# Side-chain edits in a minibinder against a bacterial mobilisation domain protein

The target was a bacterial mobilisation domain-containing protein from Bacillota.

Target sequence: MKRNKEIKIRFTNDELSLLNSYVSKAGYTSREKYIRTVLLENVPKEQPIIDYQKLINEFNSIGNNLNQLVKLSYYHPLIEQDTLLVLAQLKSLISSTELVVRGVS

Starting binder sequence: DKEQIEKNIAEQISLKSKLKSLLNKKLKKVESKKIRAEFKKLMDDFFGSIDSNLESAEILAAAM

Co-folded model of the target and the binder:
Amino acid sequence: MKRNKEIKIRFTNDELSLLNSYVSKAGYTSREKYIRTVLLENVPKEQPIIDYQKLINEFNSIGNNLNQLVKLSYYHPLIEQDTLLVLAQLKSLISSTELVVRGVS
Amino acid sequence: DKEQIEKNIAEQISLKSKLKSLLNKKLKKVESKKIRAEFKKLMDDFFGSIDSNLESAEILAAAM
């Protein structure tokens, strides 16, 4: 099989020296083979791919679900003033979080 | 800003728990079986969407 795909990884001088030391200590003559072996034989901890569109859609879904809950309480005013304050605080905090997320994406 | 997202997550968890407790207390006093079921469904949808969003936000913060 041809290895014809590549990535570029930058190291500091200290990081590169450490890598070369590990390659030598492990008895490898090929740094590339050492890197491939370590990366492909060691399953990293699962890191979910960040889906910014999913996160934004979740913010929209929260708003829709909140509106429906408020609409129901219009017919049956079961939500008291202190509950409304907590709802408002939570909605404000979610909106603030959304703004931070949009600034990252 | 990672620190701001993490702070917001912690506060959202606290407010969610407080809100859920308050709403469940009121739900128990609803006499209409139909209205109780509608209210519970909307509460489950709302808190479910918040839980999903908190998980996604935690993943984002960890990746920053």
């Amino acid at each position: 099989m041809k290895r014809n795909k590549e990535i570029k990884i930058r190291f500091t001088n200290d990081e590169l020296s450490l890598l070369n030391s590990y390659v030598s200590k492990a008895g490898y003559t090929s740094r590339e083979k050492y890197i491939r072996t370590v990366l492909l034989e060691n399953v990293p901890k699962e890191q979910p791919i960040i889906d910014y569109q999913k996160l934004i859609n979740e913010f929209n879904s929260i708003g829709n679900n909140l509106n429906q809950l408020v609409k129901l309480s219009y017919y049956h005013p079961l939500i008291e003033q202190d509950t409304l304050l907590v709802l408002a605080q939570l909605k404000s905090l979610i909106s603030s979080t959304e703004l931070v997320v949009r600034g990252v994406s | 800003d990672k620190e701001q997202i993490e702070k917001n997550i912690a506060e959202q968890i606290s407010l969610k728990s407080k809100l859920k407790s308050l709403l469940n207390k009121k739900l128990k006093k609803v006499e209409s079986k139909k209205i109780r079921a509608e209210f519970k469904k909307l509460m489950d949808d709302f808190f479910g969407s918040i839980d999903s969003n908190l998980e996604s936000a935690e993943i984002l913060a960890a990746a920053m």

All structures and binding effects described here were predicted by computation, and none was measured.

1. The first round combined F39I and D45I in the binder's second helix. F39 lay against target L69, L72 and L78, while the backbone of D45 hydrogen-bonded to target N65. The calculation disfavored the pair, leaving the starting design as the baseline. The variant could not be placed reliably on the target. Isoleucine may have covered the leucines less well than a flat ring, although D45I could also have been responsible.

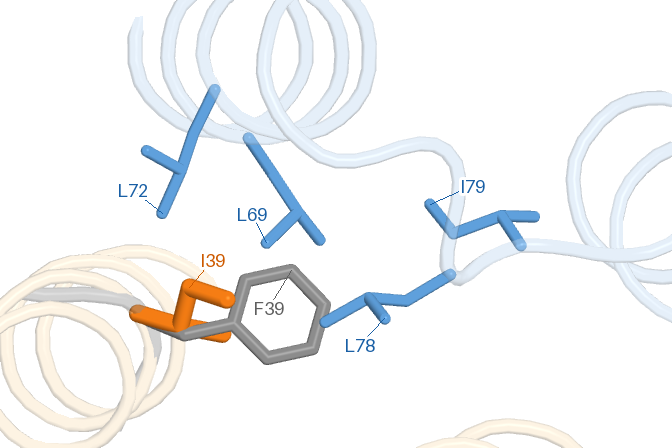
F39I overlaid on the earlier pose, with the old side chain gray, the new one orange and target L69, L72, L78 and I79 blue. The close-ups each come from a single predicted structure, whose polar contacts are dashed; the text follows the consensus of the predictions, so the two can differ.

2. E11K and L19R altered the binder's first helix, where E11 grazed target L93 and L19 rested on target V86 and L87. The predicted effect was negative, and neither was kept. No dependable binding geometry emerged, possibly because arginine brought a charge onto a nonpolar patch.

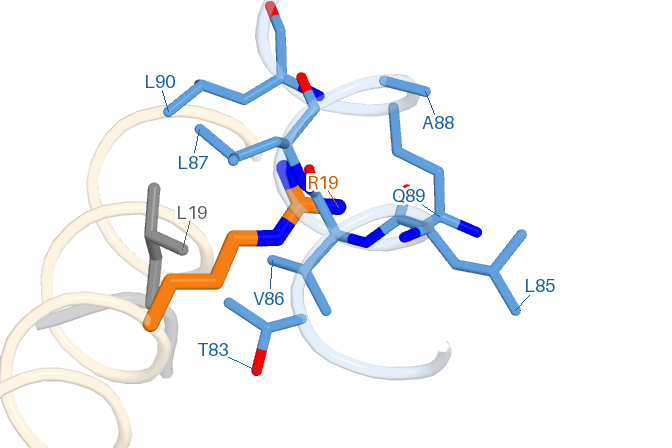
L19R overlaid on the earlier pose, near target T83, V86, L87 and L90.

3. L22H was paired with S49A. Binder L22 only brushed target T83 and V86, whereas S49 touched target I62 and hydrogen-bonded to N65. The variant was disfavored and set aside. Its position on the target was uncertain. Losing the serine hydroxyl was a plausible cost, but could not be separated from the effect of histidine.

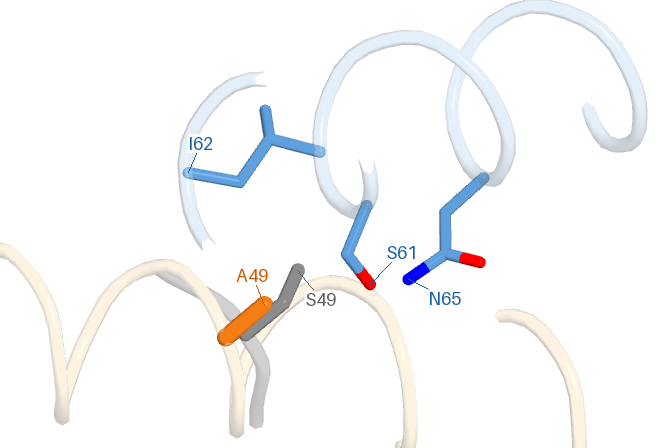
S49A beside target S61, I62 and N65.

4. Next came I35S and F46Y. Binder I35 leaned on target H76, and F46 sat among target I62, N65, L66, L69, L87 and L90. The calculation strongly favored this variant, which became the baseline. S35 still touched target H76 and added a hydrogen bond to it, Y46 retained target I62, N65 and L66, and binder K26 gained target L78. These contacts did not readily explain so large a gain, and neither edit was tested alone.

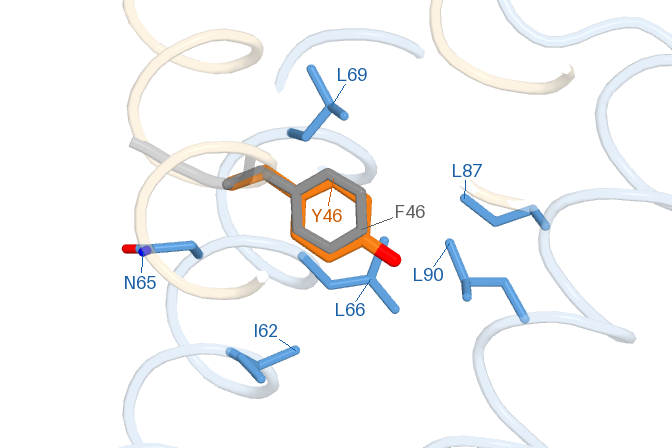
F46Y among target I62, N65, L66, L69, L87 and L90.

5. This round introduced K26R and S35E. Binder K26 touched target L78 and formed salt bridges with E80 and D82, while S35 hydrogen-bonded to target H76. The prediction was essentially unchanged, so the baseline stood. E35 preserved the bond to H76, R26 stayed against target L78 and E80 without the salt bridges, and binder L22 gained target T83. Those charge pairs appeared dispensable in this setting.

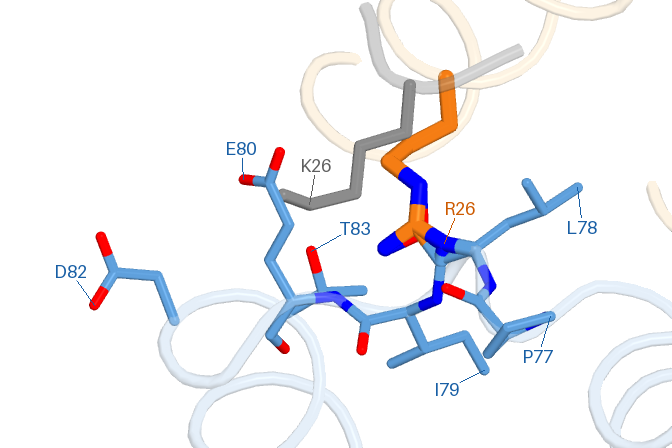
K26R with target L78, E80, D82 and T83.

6. I5A and F39Q changed a residue in each binder helix. I5 contacted target V100, and F39 spanned target L69, L72, S73 and L78. The predicted effect was strongly negative, and both edits were dropped. The modelled complex was unreliable. A flexible, polar glutamine probably suited the leucine patch poorly, though shortening I5 may have added to the loss.

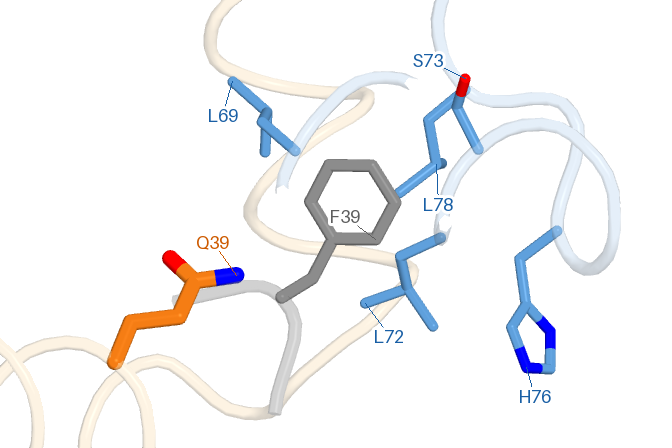
F39Q overlaid on the earlier pose, near target L69, L72, S73, H76 and L78.

7. S35I, a return to the original residue, accompanied F39Y. Binder S35 hydrogen-bonded to target H76, and F39 lay across target L69, L72, S73 and L78. The pair was favored and carried forward. I35 touched H76 without that bond, while Y39 kept the ring's contacts and hydrogen-bonded to the H76 backbone. Tyrosine plausibly suited this junction of target helix and loop by offering a ring to the leucines and a hydroxyl to exposed backbone, although its contribution was not isolated.

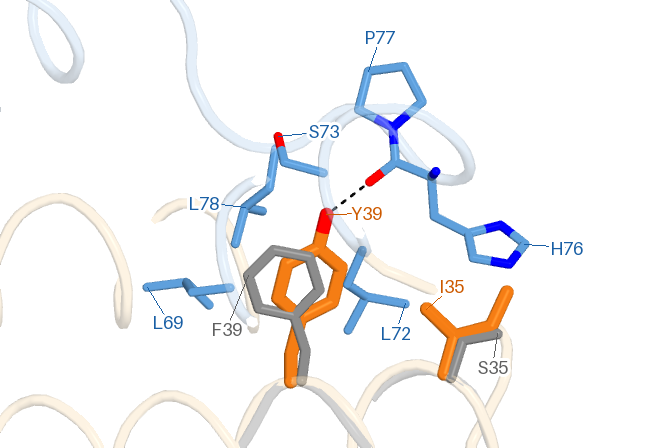
F39Y and S35I with target L69, L72, S73, H76 and L78.

8. I5L and N53S followed. Binder I5 rested on target V100, and N53 on target E58, F59 and I62. The calculation showed no clear preference, and the baseline was retained. Both new side chains made only glancing contacts, and binder S52 exchanged its hydrogen bond to target E58 for simple packing. Close contact at positions 5 and 53 thus seemed inessential here.

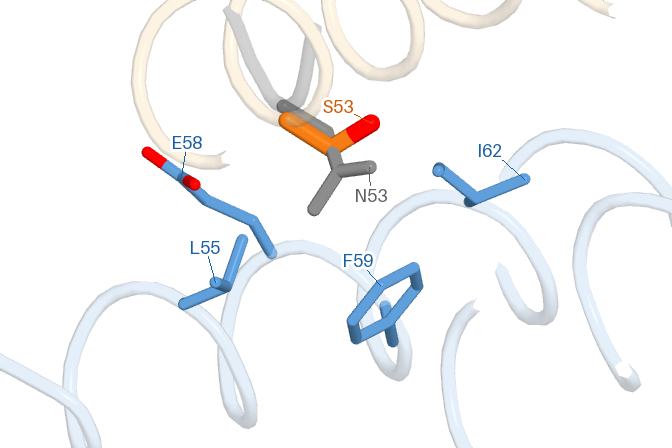
N53S near target L55, E58, F59 and I62.

9. Y39H and L42A lay a helical turn apart. Binder Y39 covered target L69, L72, S73 and L78 and bonded to the H76 backbone, while L42 met target Q68, L69 and L72. The predicted effect was neutral, and the edits were not adopted. H39 touched target L72 and L78 and hydrogen-bonded to the backbones of L72 and H76. A42 kept only target L69, which binder Y46 now also reached. A ring that could still bond to backbone may have made the reduced packing tolerable.

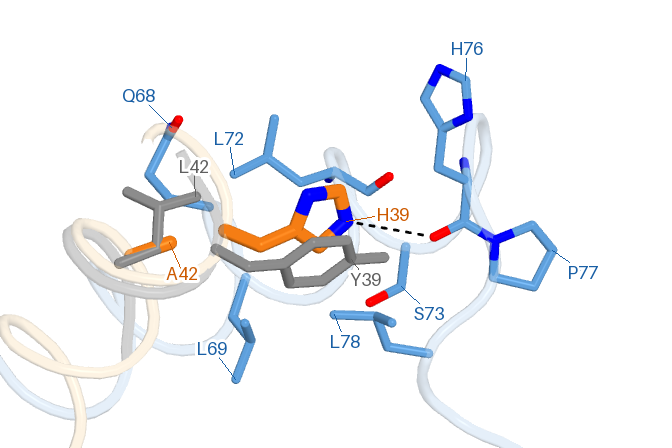
Y39H and L42A with target Q68, L69, L72, H76 and L78.

10. L15F and K18A were made in the binder's first helix, where L15 contacted target Q89 and L90, and K18 target V86. Strongly disfavored by the calculation, the variant was discarded. F15 lay on target V86, L90 and L93, and A18 made no lasting contact. Binder N8 lost target L93 and T97, including its hydrogen bond, although other contacts formed nearby. The bulkier ring, the shortened neighbor or both may have shifted the helix.

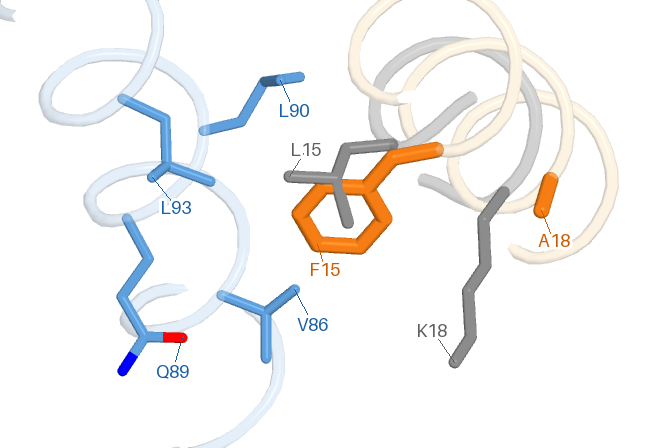
L15F and K18A facing target V86, Q89, L90 and L93.

11. L19I was combined with Y39W. Binder L19 sat on target V86 and L87, and Y39 linked the patch around target L72 to the backbone of H76. A large negative effect was predicted, and the baseline remained. No trustworthy arrangement of the complex was found. Tryptophan may have been too large for the site, but a cost from isoleucine's different branching could not be excluded.

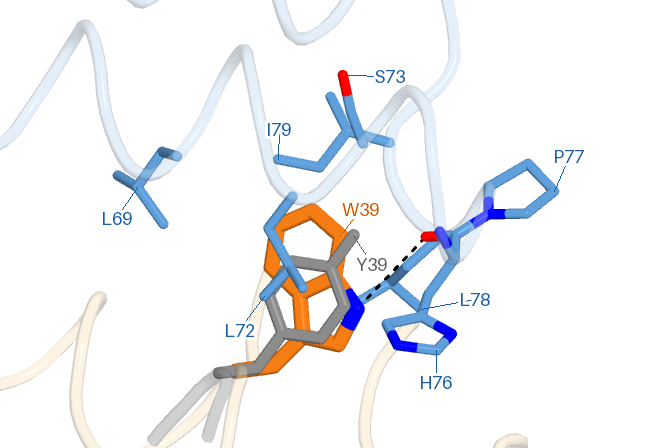
Y39W with target L69, L72, S73, H76 and L78.

12. D1K and M64A altered the binder's ends. D1 lightly touched target V100 and V104, and M64 skimmed V104. The calculation disfavored the pair, which was not kept. K1 settled against V104, and A64 remained marginal. Farther away, binder S52 lost its hydrogen bond to target E58, N53 its packing on E58, and L22 its packing on target V86. How terminal edits would cause these losses was unclear.

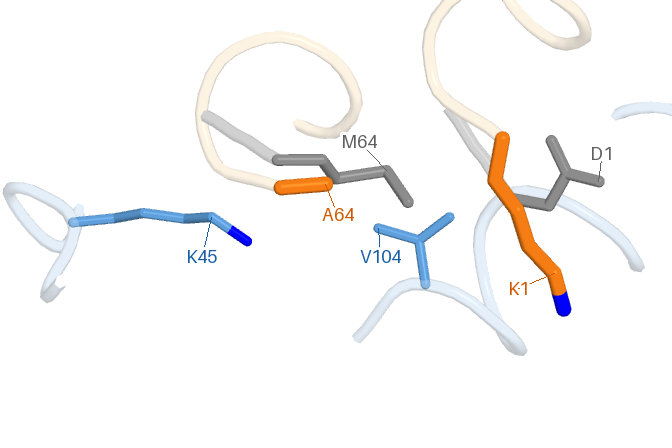
D1K and M64A with target K45 and V104.

13. K18E was tried with K26R. Binder K18 contacted target V86, while K26 touched target L78 and paired with the charges of E80 and D82. Predicted binding stayed about level, leaving the baseline in place. E18 still met V86, and R26 kept both salt bridges and added a hydrogen bond to target T83. Position 18 seemed to accept either charge, perhaps because its contact used the side chain's nonpolar stem.

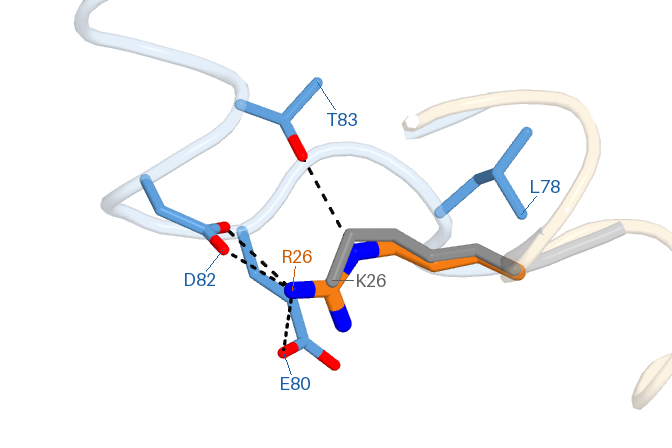
K26R beside target L78, E80, D82 and T83.

14. S52A and A57L were made in the binder's second helix. S52 hydrogen-bonded to target E58, and A57 scarcely reached target L55. The predicted effect was positive, and both edits entered the baseline. L57 packed against target L55 and T97. A52 only grazed E58, but binder N53 now hydrogen-bonded to it. Leucine may have filled space between the target's helices while alanine supported the binder's helical shape, though their shares were unresolved.

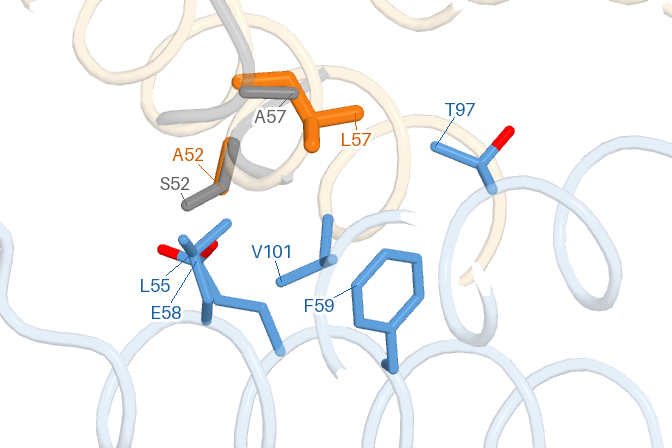
A57L and S52A with target L55, E58, F59, T97 and V101.

15. L19V and L23I replaced binder leucines that touched target V86 and L87, and target T83, respectively. The calculation neither favored nor disfavored them, and the baseline held. V19 kept both partners, and I23 added target I79, while binder K26 lost its salt bridge to target D82. This surface apparently tolerated some reshaping of nonpolar side chains.

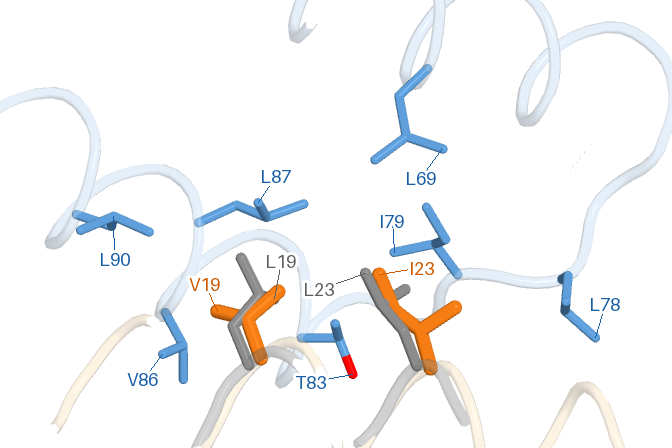
L23I and L19V near target I79, T83, V86 and L87.

16. Y46W was paired with N53S. Binder Y46 contacted target I62, N65, L66 and L87, while N53 touched target F59 and I62 and hydrogen-bonded to E58. The variant was disfavored and not retained. W46 gained target L69, L90 and a hydrogen bond to the I62 backbone but lost L87, and S53 made only faint contact. N53S had been tolerated in round 8, which suggested a cost from tryptophan's bulk. However, N53 had since acquired its bond to E58, so either edit could have been responsible.

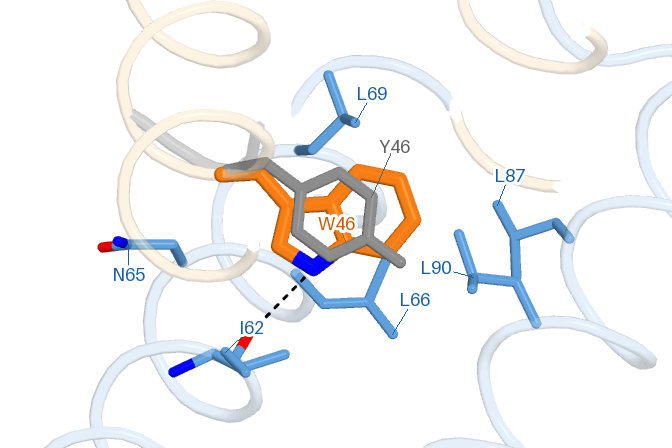
Y46W among target I62, N65, L66, L69, L87 and L90.

The best design was the baseline from round 14, which carried F39Y, F46Y, S52A and A57L. It was strongly favored over the start, and its interface was predicted with confidence.

Final binder sequence: DKEQIEKNIAEQISLKSKLKSLLNKKLKKVESKKIRAEYKKLMDDYFGSIDANLESLEILAAAM

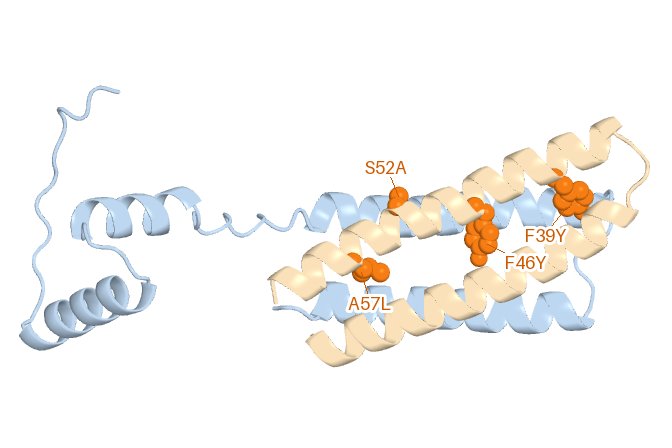
The final complex, with the target pale blue, the binder pale orange and the side chains changed by F39Y, F46Y, S52A and A57L as orange spheres.

Because edits came in pairs, preferences at single positions remained inferences. The predictions favored a largely nonpolar binder face with tyrosines at 39 and 46. Y39 covered target L69, L72 and L78 while bonding to nearby backbone, and Y46 lay on target I62, N65, L66 and L87. They also favored leucine at binder position 57, against target L55 and T97, together with alanine at 52. Aliphatic side chains at binder positions 15, 19 and 23 covered the target from T83 to L90. Hydrogen bonds flanked this core, from binder N8 and Q12 to target T97, S49 to target N65, and N53 and S56 to target E58.

The predictions tolerated glutamate at binder position 18, valine at 19, arginine at 26 and histidine at 39. They weighed against variants that removed the ring at 39, placed tryptophan at 39 or 46, put arginine at 19, removed the hydroxyl at 49, or enlarged 15 while trimming 18.